Scientist: A lone tryptophan near the end of the chain marks this site on our target, a MaoC family dehydratase.

The target sequence is: MAQENLPELVYDNLVIGEELGSYEYLLTQEMIDEYRKSVDDPKGLFPTIAVKHDATALGLAYEDNTGGVNAGNEMEFHNPPIAGKIIKVTGRVHDKYTRRDKPYLVIEATATDEDGRLIEKMRTYQMKKPDEVGKKWHPQG

The starting nanobody is: QLQLVESGGGLVQAGGSMRLSCAASRNVGNYWMGWHRQAPGKQRELVAKIWYLIKEYADSVKGRFTISRDNTKNTVYLQMNSLKVEDTAVYYCAAETVNGRYRYWGQGTQVTVSS

Modelled complex:
């Protein structure tokens, strides 16, 4: 079977403001409950977010072999997510910069529901490791 | 390039159980991970797929097969119970971008169910 591959991520070629793509999913109560458990808020005292709004959109546009690590997150909460609604997530390159000779990439994911309500924006900060591109991998036995 | 390697296939008697594994060369949390199968002379068909907390199954395997993943090992599993002769096929691991535009395949592993 012929296989189409994502373009490889080349950090220097990324453009601030570049659209990365979008995806949709059905938000379930289980997702909301799992999120609340993961942040130790089982009664939902804090605004709950539609989960999985991290840098997933980067993977729609590129195969990222740079081995980067999470360097922080920022979240804007707008409208509460409602279980049973379709959530659309659209991503873009929010920022690029160098700090202490390491390249950083910031991806902004914007989540809206099927009614057009803005749910949240999440900015994920990543320190990229371009020197690890192309290393061979072997499966564990 | 993302690489997928299946293991766990082989010969099993009808009514038996078998677990397939798919190791990925890097983190695949941002993908629909799944299993497809192809019997001789037939089209490849989706068996099960998982993304985040969402699992989907072909009607023919619901209640008998369970897909799961271990993100710490970048591995996806297919637990197959109550196997039938019609489950005989080559099983392929697949990784698909969440928007469905790109798909990666493993090499396949043969599952043979004898009566």

How do they meet?

Colleague: All structures and binding effects here come from evaluating computer-modelled interfaces, not from measurement. Numbering is sequential along each chain, without an antibody scheme.

The nanobody's framework lies against that tryptophan, target Trp137. In CDR1, Arg26 forms a salt bridge with target Glu63, and Asn30 hydrogen-bonds to target Thr56. CDR2 covers target Tyr23, Tyr25 and the helix bearing Met31, while CDR3 reaches the target's N-terminal loop. Each variant is compared with the parent sequence, meaning the best design so far.

Scientist: What does p.Arg101Gly + p.Tyr102Ser do to the nanobody?

Colleague: It is predicted to weaken binding. In CDR3, Tyr102 rests against target Glu4, Asn5 and Leu6, whereas serine offers only a hydrogen bond to the Glu4 backbone. Arg101 has no steady partner, so the lost ring is a plausible cause, though glycine may also loosen the loop.

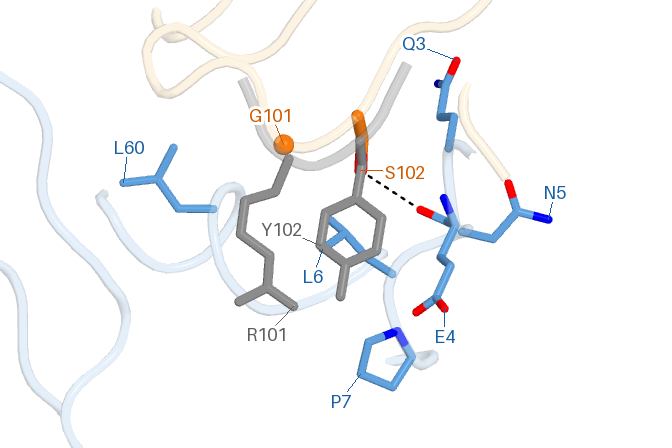
The swaps p.Arg101Gly + p.Tyr102Ser, with old side chains gray, new ones orange, and target residues including Gln3, Glu4 and Leu6 blue. Dashes in these pictures mark polar contacts in a single prediction; only those that persist from model to model count as bonds in the text.

Scientist: And p.Trp51Phe + p.Leu53Phe + p.Arg101Lys?

Colleague: Computed binding goes down. In the parent's CDR2, Trp51 meets target Tyr23 and Tyr25, and Leu53 fits against target Glu30, Met31 and Glu34. Shrinking one and enlarging the other may spoil that fit, but the variant has no reliable pose to inspect.

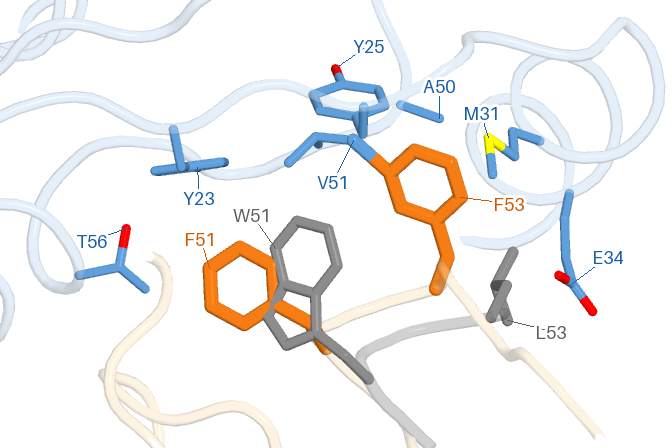
The swaps p.Trp51Phe + p.Leu53Phe near target Tyr23, Tyr25 and Met31.

Scientist: How about p.Val98Ala + p.Tyr102Arg?

Colleague: That is predicted to impair binding severely. Val98 normally touches target Tyr23, and arginine replaces the ring beside target Leu6 with a flexible, charged chain. The new contacts are uncertain, and either swap could contribute.

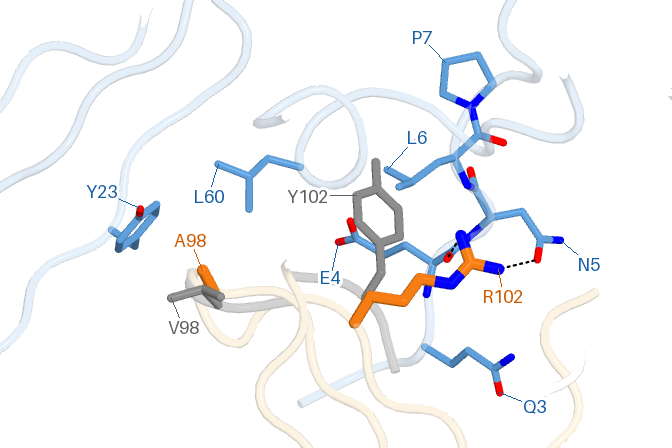
The swaps p.Val98Ala + p.Tyr102Arg with target Glu4, Leu6 and Tyr23.

Scientist: What comes of p.Gly29Leu + p.Asn99Leu + p.Tyr102Phe?

Colleague: It is far less likely to bind, by the model. In the parent, Gly29 grazes target Lys52 and Asn99 contacts target Leu60. All three swaps add hydrophobic character, but without a dependable structure the loss cannot be assigned to any one.

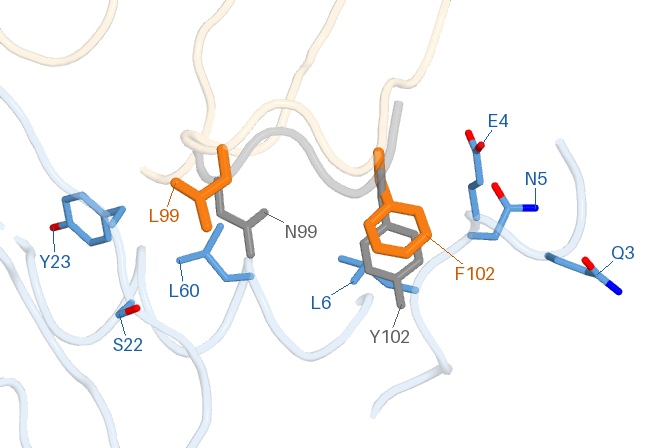
The swaps p.Asn99Leu + p.Tyr102Phe beside target Leu6, Tyr23 and Leu60.

Scientist: And p.Leu53Lys + p.Tyr102Asn?

Colleague: Computed binding drops sharply, with no clear placement. Lysine might seem suited to target Glu30 and Glu34, but Leu53 also touches the nonpolar target Met31. Asparagine meanwhile removes the ring at 102, so two contact patches may suffer together.

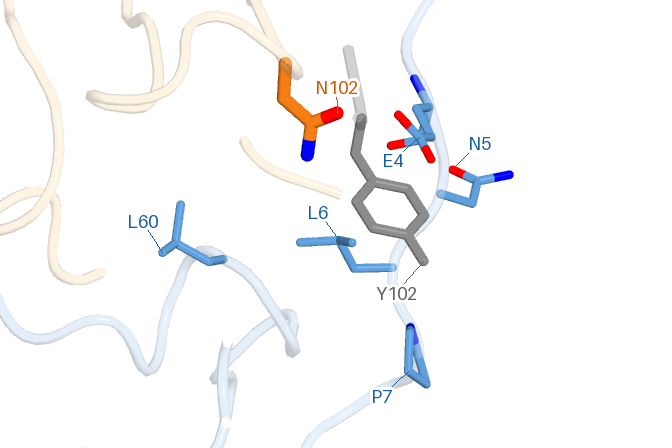
The swap p.Tyr102Asn beside target Glu4, Asn5 and Leu6.

Scientist: What about p.Trp51Phe + p.Tyr102Phe?

Colleague: It underperforms badly in silico. Both positions stay aromatic, but 51 offers less surface to target Tyr23 and Tyr25, and 102 loses its hydroxyl. The pose is unresolved, and the two effects cannot be separated.

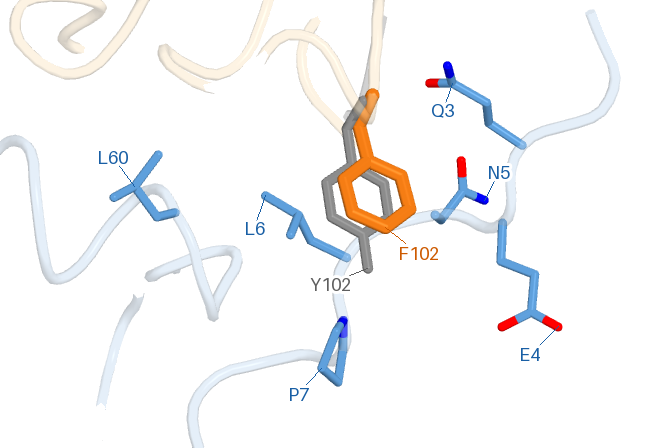
The swap p.Tyr102Phe along target Gln3 through Pro7.

Scientist: How does p.Asn30Tyr + p.Trp51Phe + p.Ile54Ser fare?

Colleague: It is predicted to impair binding. A bulky ring replaces the amide that bonds to target Thr56, serine replaces a nonpolar contact with target Met31, and Trp51 shrinks again. Each could cost something, though the resulting geometry is uncertain.

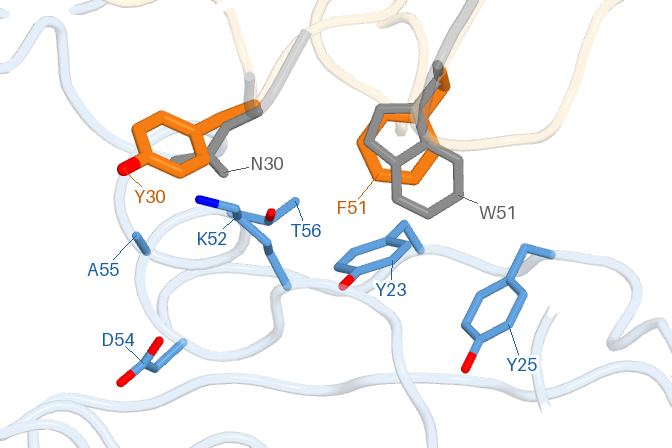
The swaps p.Asn30Tyr + p.Trp51Phe with target Tyr23, Tyr25 and Thr56.

Scientist: And p.Trp51Phe + p.Leu53Gly + p.Arg101Glu?

Colleague: Computed binding falls steeply, leaving no trustworthy pose. Glycine removes the side chain lying against the target's Met31 helix, and glutamate reverses a CDR3 charge. All four variants with Phe51 lose ground, which suggests a preference for tryptophan, although none isolates it.

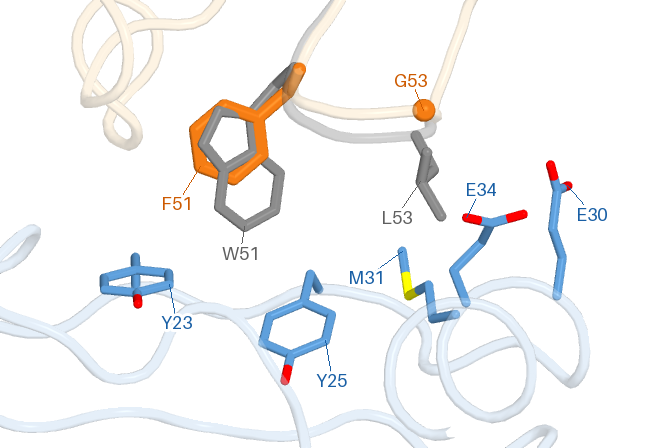
The swaps p.Trp51Phe + p.Leu53Gly, overlaid on the parent's pose, near target Tyr23, Tyr25 and Met31.

Scientist: What does p.Gly29Glu do?

Colleague: It is predicted to strengthen binding. Where glycine hardly reaches target Lys52, glutamate lies alongside it and forms a salt bridge. That charge pairing probably explains the gain, which comes despite binder Tyr104 losing its hydrogen bond to target Glu63. This variant becomes the parent sequence.

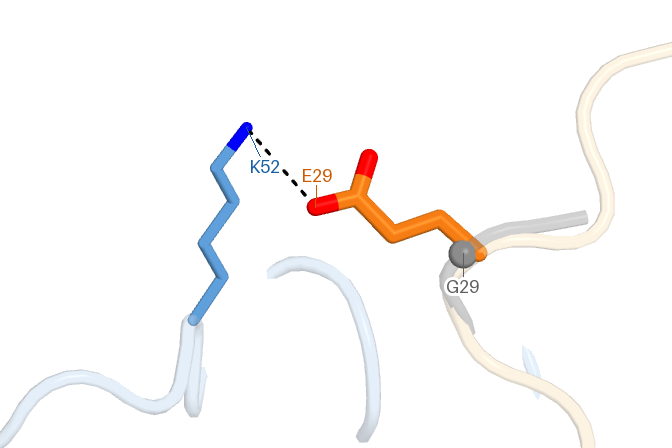
The swap p.Gly29Glu beside target Lys52.

Scientist: What about p.Tyr52Leu + p.Thr97Val?

Colleague: By the model, it is much less likely to bind. Tyr52 touches target Val51 and hydrogen-bonds to the target's Lys52 backbone, a bond leucine's side chain cannot make. Valine also removes a hydroxyl near target Leu6 and Leu60. No convincing pose shows which matters more.

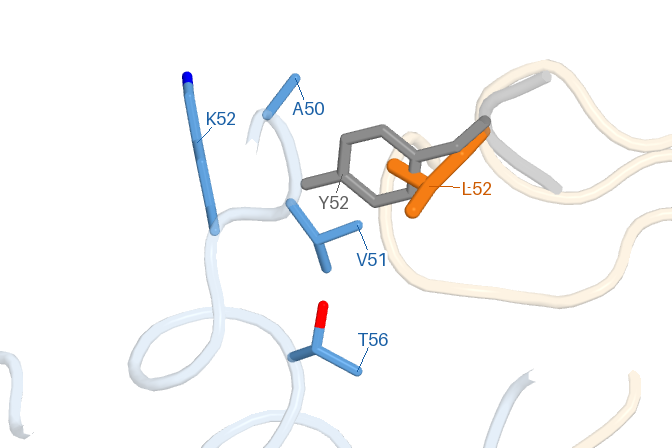
The swap p.Tyr52Leu, overlaid on the parent's pose, near target Val51 and Lys52.

Scientist: And p.Tyr102Trp?

Colleague: This swap alone is predicted to weaken binding greatly. Tryptophan's double ring may be too large for tyrosine's place against target Glu4, Asn5 and Leu6. That remains an inference, since the variant cannot be placed reliably.

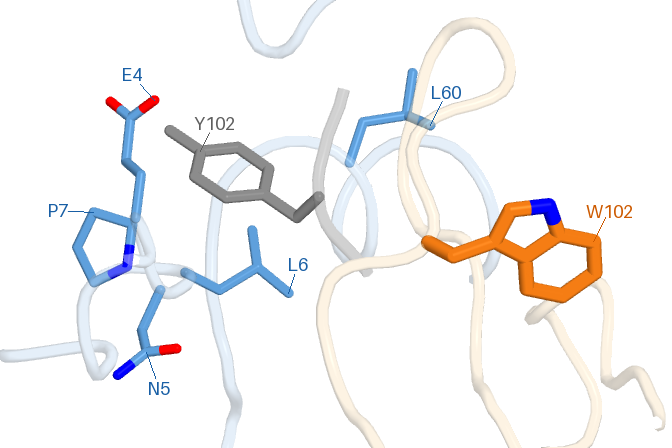
The swap p.Tyr102Trp, overlaid on the parent's pose, beside target Glu4, Asn5 and Leu6.

Scientist: How about p.Trp51Gln + p.Tyr52Trp + p.Leu53Asp?

Colleague: It underperforms by a wide margin in silico, and its contacts are unresolved. Glutamine gives up the aromatic surface facing target Tyr23 and Tyr25, tryptophan removes the Tyr52 hydroxyl, and aspartate may be repelled by target Glu30 and Glu34.

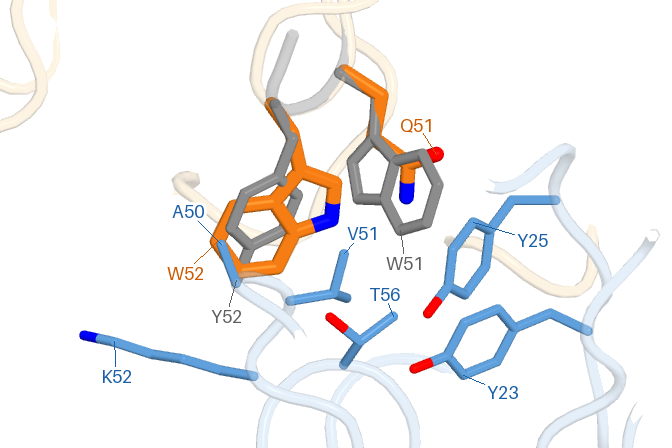
The swaps p.Trp51Gln + p.Tyr52Trp, overlaid on the parent's pose, with target Tyr23, Tyr25 and Val51.

Scientist: What happens with p.Arg26Asn + p.Arg103His?

Colleague: Computed binding declines. His103 preserves the backbone hydrogen bond to target Gln3, but the short, neutral Asn26 only brushes target Glu63 and Asn65. The lost salt bridge is the likelier cause, alongside lost hydrogen bonds from binder Leu2 to target Glu63 and binder Asn30 to target Thr56.

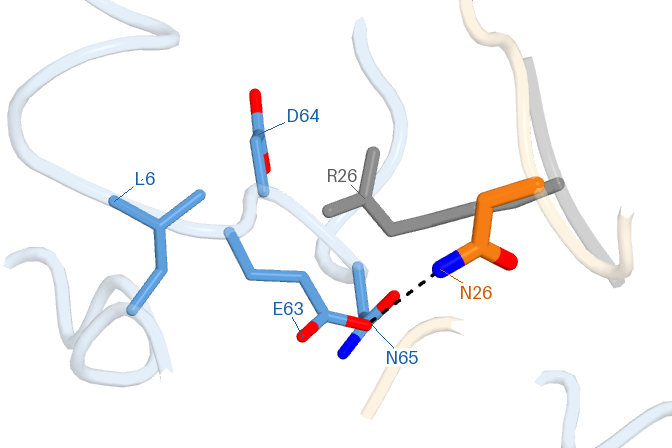
The swap p.Arg26Asn near target Glu63 and Asn65.

Scientist: And p.Ile54Ala + p.Val98Ala + p.Tyr102Ile?

Colleague: Together they are predicted to improve binding. The contacts do not readily explain it: Ala54 only skims target Met31, Ile102 hardly meets target Glu4, and Ala98 keeps target Tyr23 but loses Thr56. Elsewhere, binder Tyr104 regains its bond to target Glu63, and binder Arg103 trades its bond to target Gln3 for contact with Leu6. All three swaps join Glu29 in the parent sequence.

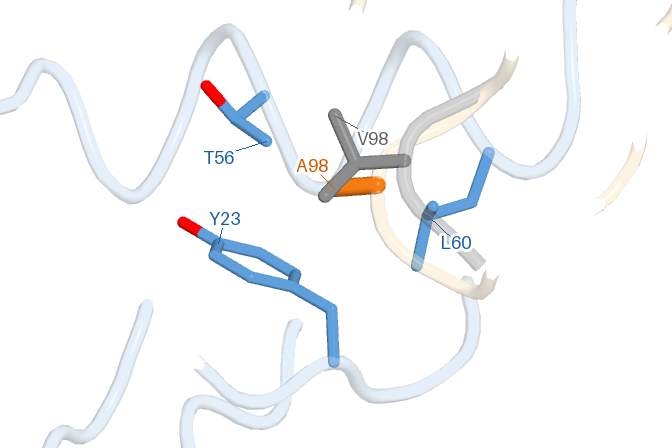
The swap p.Val98Ala with target Tyr23, Thr56 and Leu60.

Scientist: What does p.Tyr52Asp do?

Colleague: Computed binding goes down drastically, with no settled pose. Although target Lys52 is positive, Tyr52 bonds to its backbone and leans on target Val51. Aspartate is probably too short and too polar to do the same.

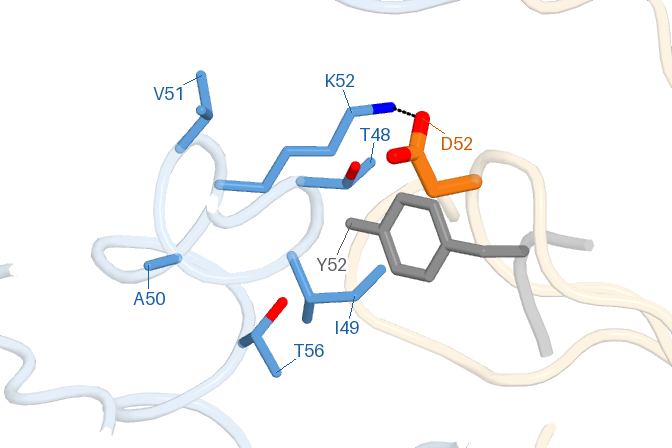
The swap p.Tyr52Asp near target Val51, Lys52 and Thr56.

Scientist: And p.Arg26Gly + p.Tyr52Trp?

Colleague: That variant is less likely to bind, by the model. Glycine abandons the salt bridge to target Glu63, and the pose shifts, with Trp52 meeting target Tyr25 and Met31 instead of Val51 and Lys52. A new salt bridge from binder Arg101 to target Glu4 apparently does not compensate.

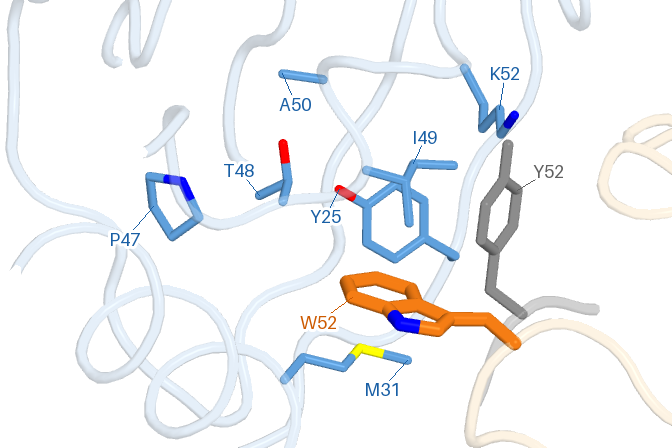
The swap p.Tyr52Trp with target Tyr25, Met31 and Lys52.

Scientist: How does p.Ile102Phe + p.Tyr104Phe fare?

Colleague: It outperforms the parent in silico. Phe102 restores a ring against target Glu4, Asn5 and Leu6. Phe104 gives up hydrogen bonds to target Glu63 and the Leu6 backbone but settles against Leu6, while binder Tyr52 gains a bond to target Thr56. Nonpolar contact around that leucine may explain the gain. Both swaps enter the parent sequence, with the credit shared.

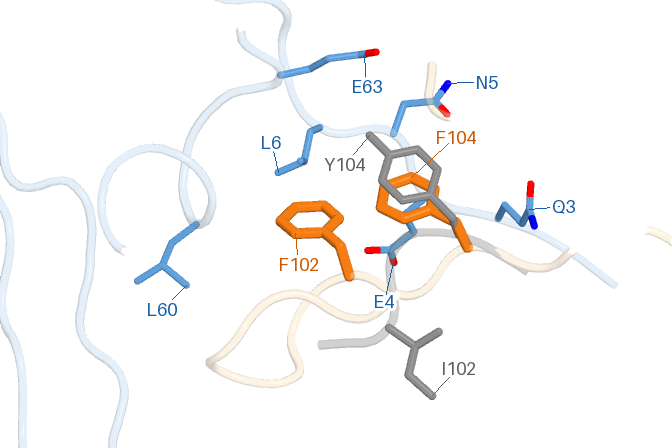
The swaps p.Ile102Phe + p.Tyr104Phe near target Asn5, Leu6 and Glu63.

Scientist: What about p.Glu29Gln?

Colleague: It is predicted to weaken binding, so Glu29 stays. Glutamine is similar in size but neutral, and it loses the salt bridge and most contact with target Lys52. That points to charge as the useful property. Binder Val5 also loses touch with target Pro139.

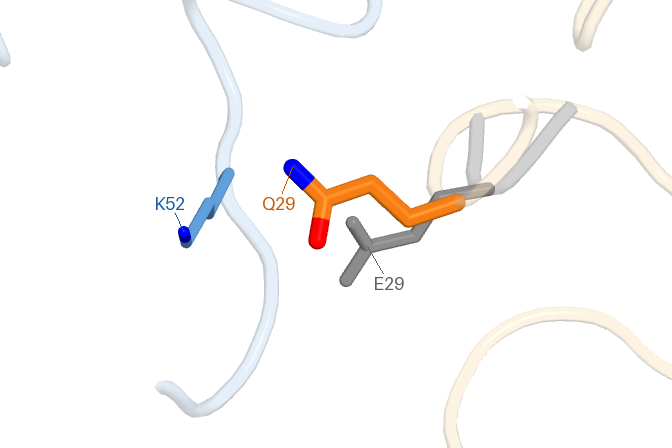
The swap p.Glu29Gln beside target Lys52.

Scientist: Which design ranks highest overall?

Colleague: The one carrying p.Gly29Glu + p.Ile54Ala + p.Val98Ala + p.Tyr102Phe + p.Tyr104Phe relative to the start. Its computed binding is far better than the starting nanobody's, and its interface is confidently modelled.

Its sequence is: QLQLVESGGGLVQAGGSMRLSCAASRNVENYWMGWHRQAPGKQRELVAKIWYLAKEYADSVKGRFTISRDNTKNTVYLQMNSLKVEDTAVYYCAAETANGRFRFWGQGTQVTVSS

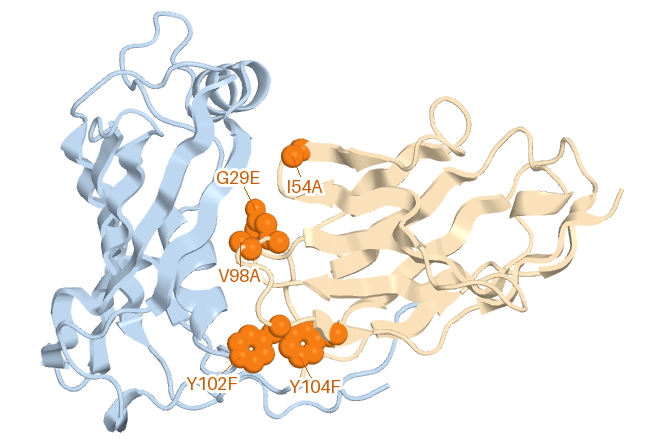
The whole final complex, with the target pale blue, the binder pale orange and side chains that differ from the start as orange spheres.

Scientist: So what does this target want from a binder?

Colleague: The predictions favor two charge pairs from CDR1: an acid at 29 for target Lys52, and arginine at 26 for target Glu63. In CDR2 they favor Trp51 against target Tyr23 and Tyr25, Tyr52 for both its ring and its hydrogen bonds, and Leu53 against the target's Met31 helix. Single swaps support the choices at 29 and 52, while the others rest on combined swaps.

In CDR3 they favor phenylalanines at 102 and 104 around target Leu6, though context matters: Phe102 also appears in two poorly ranked combinations, and isoleucine is tolerated in another. Alanine can suffice at binder positions 54 and 98. The framework contact with target Trp137 persists, but no swap tests it.

The predictions argue against neutralizing Glu29 or placing aspartate at 52 or tryptophan at 102. Less directly, they discourage removing Arg26, shrinking Trp51, putting a charge or glycine at 53, and replacing the ring at 102 with a small polar or charged side chain.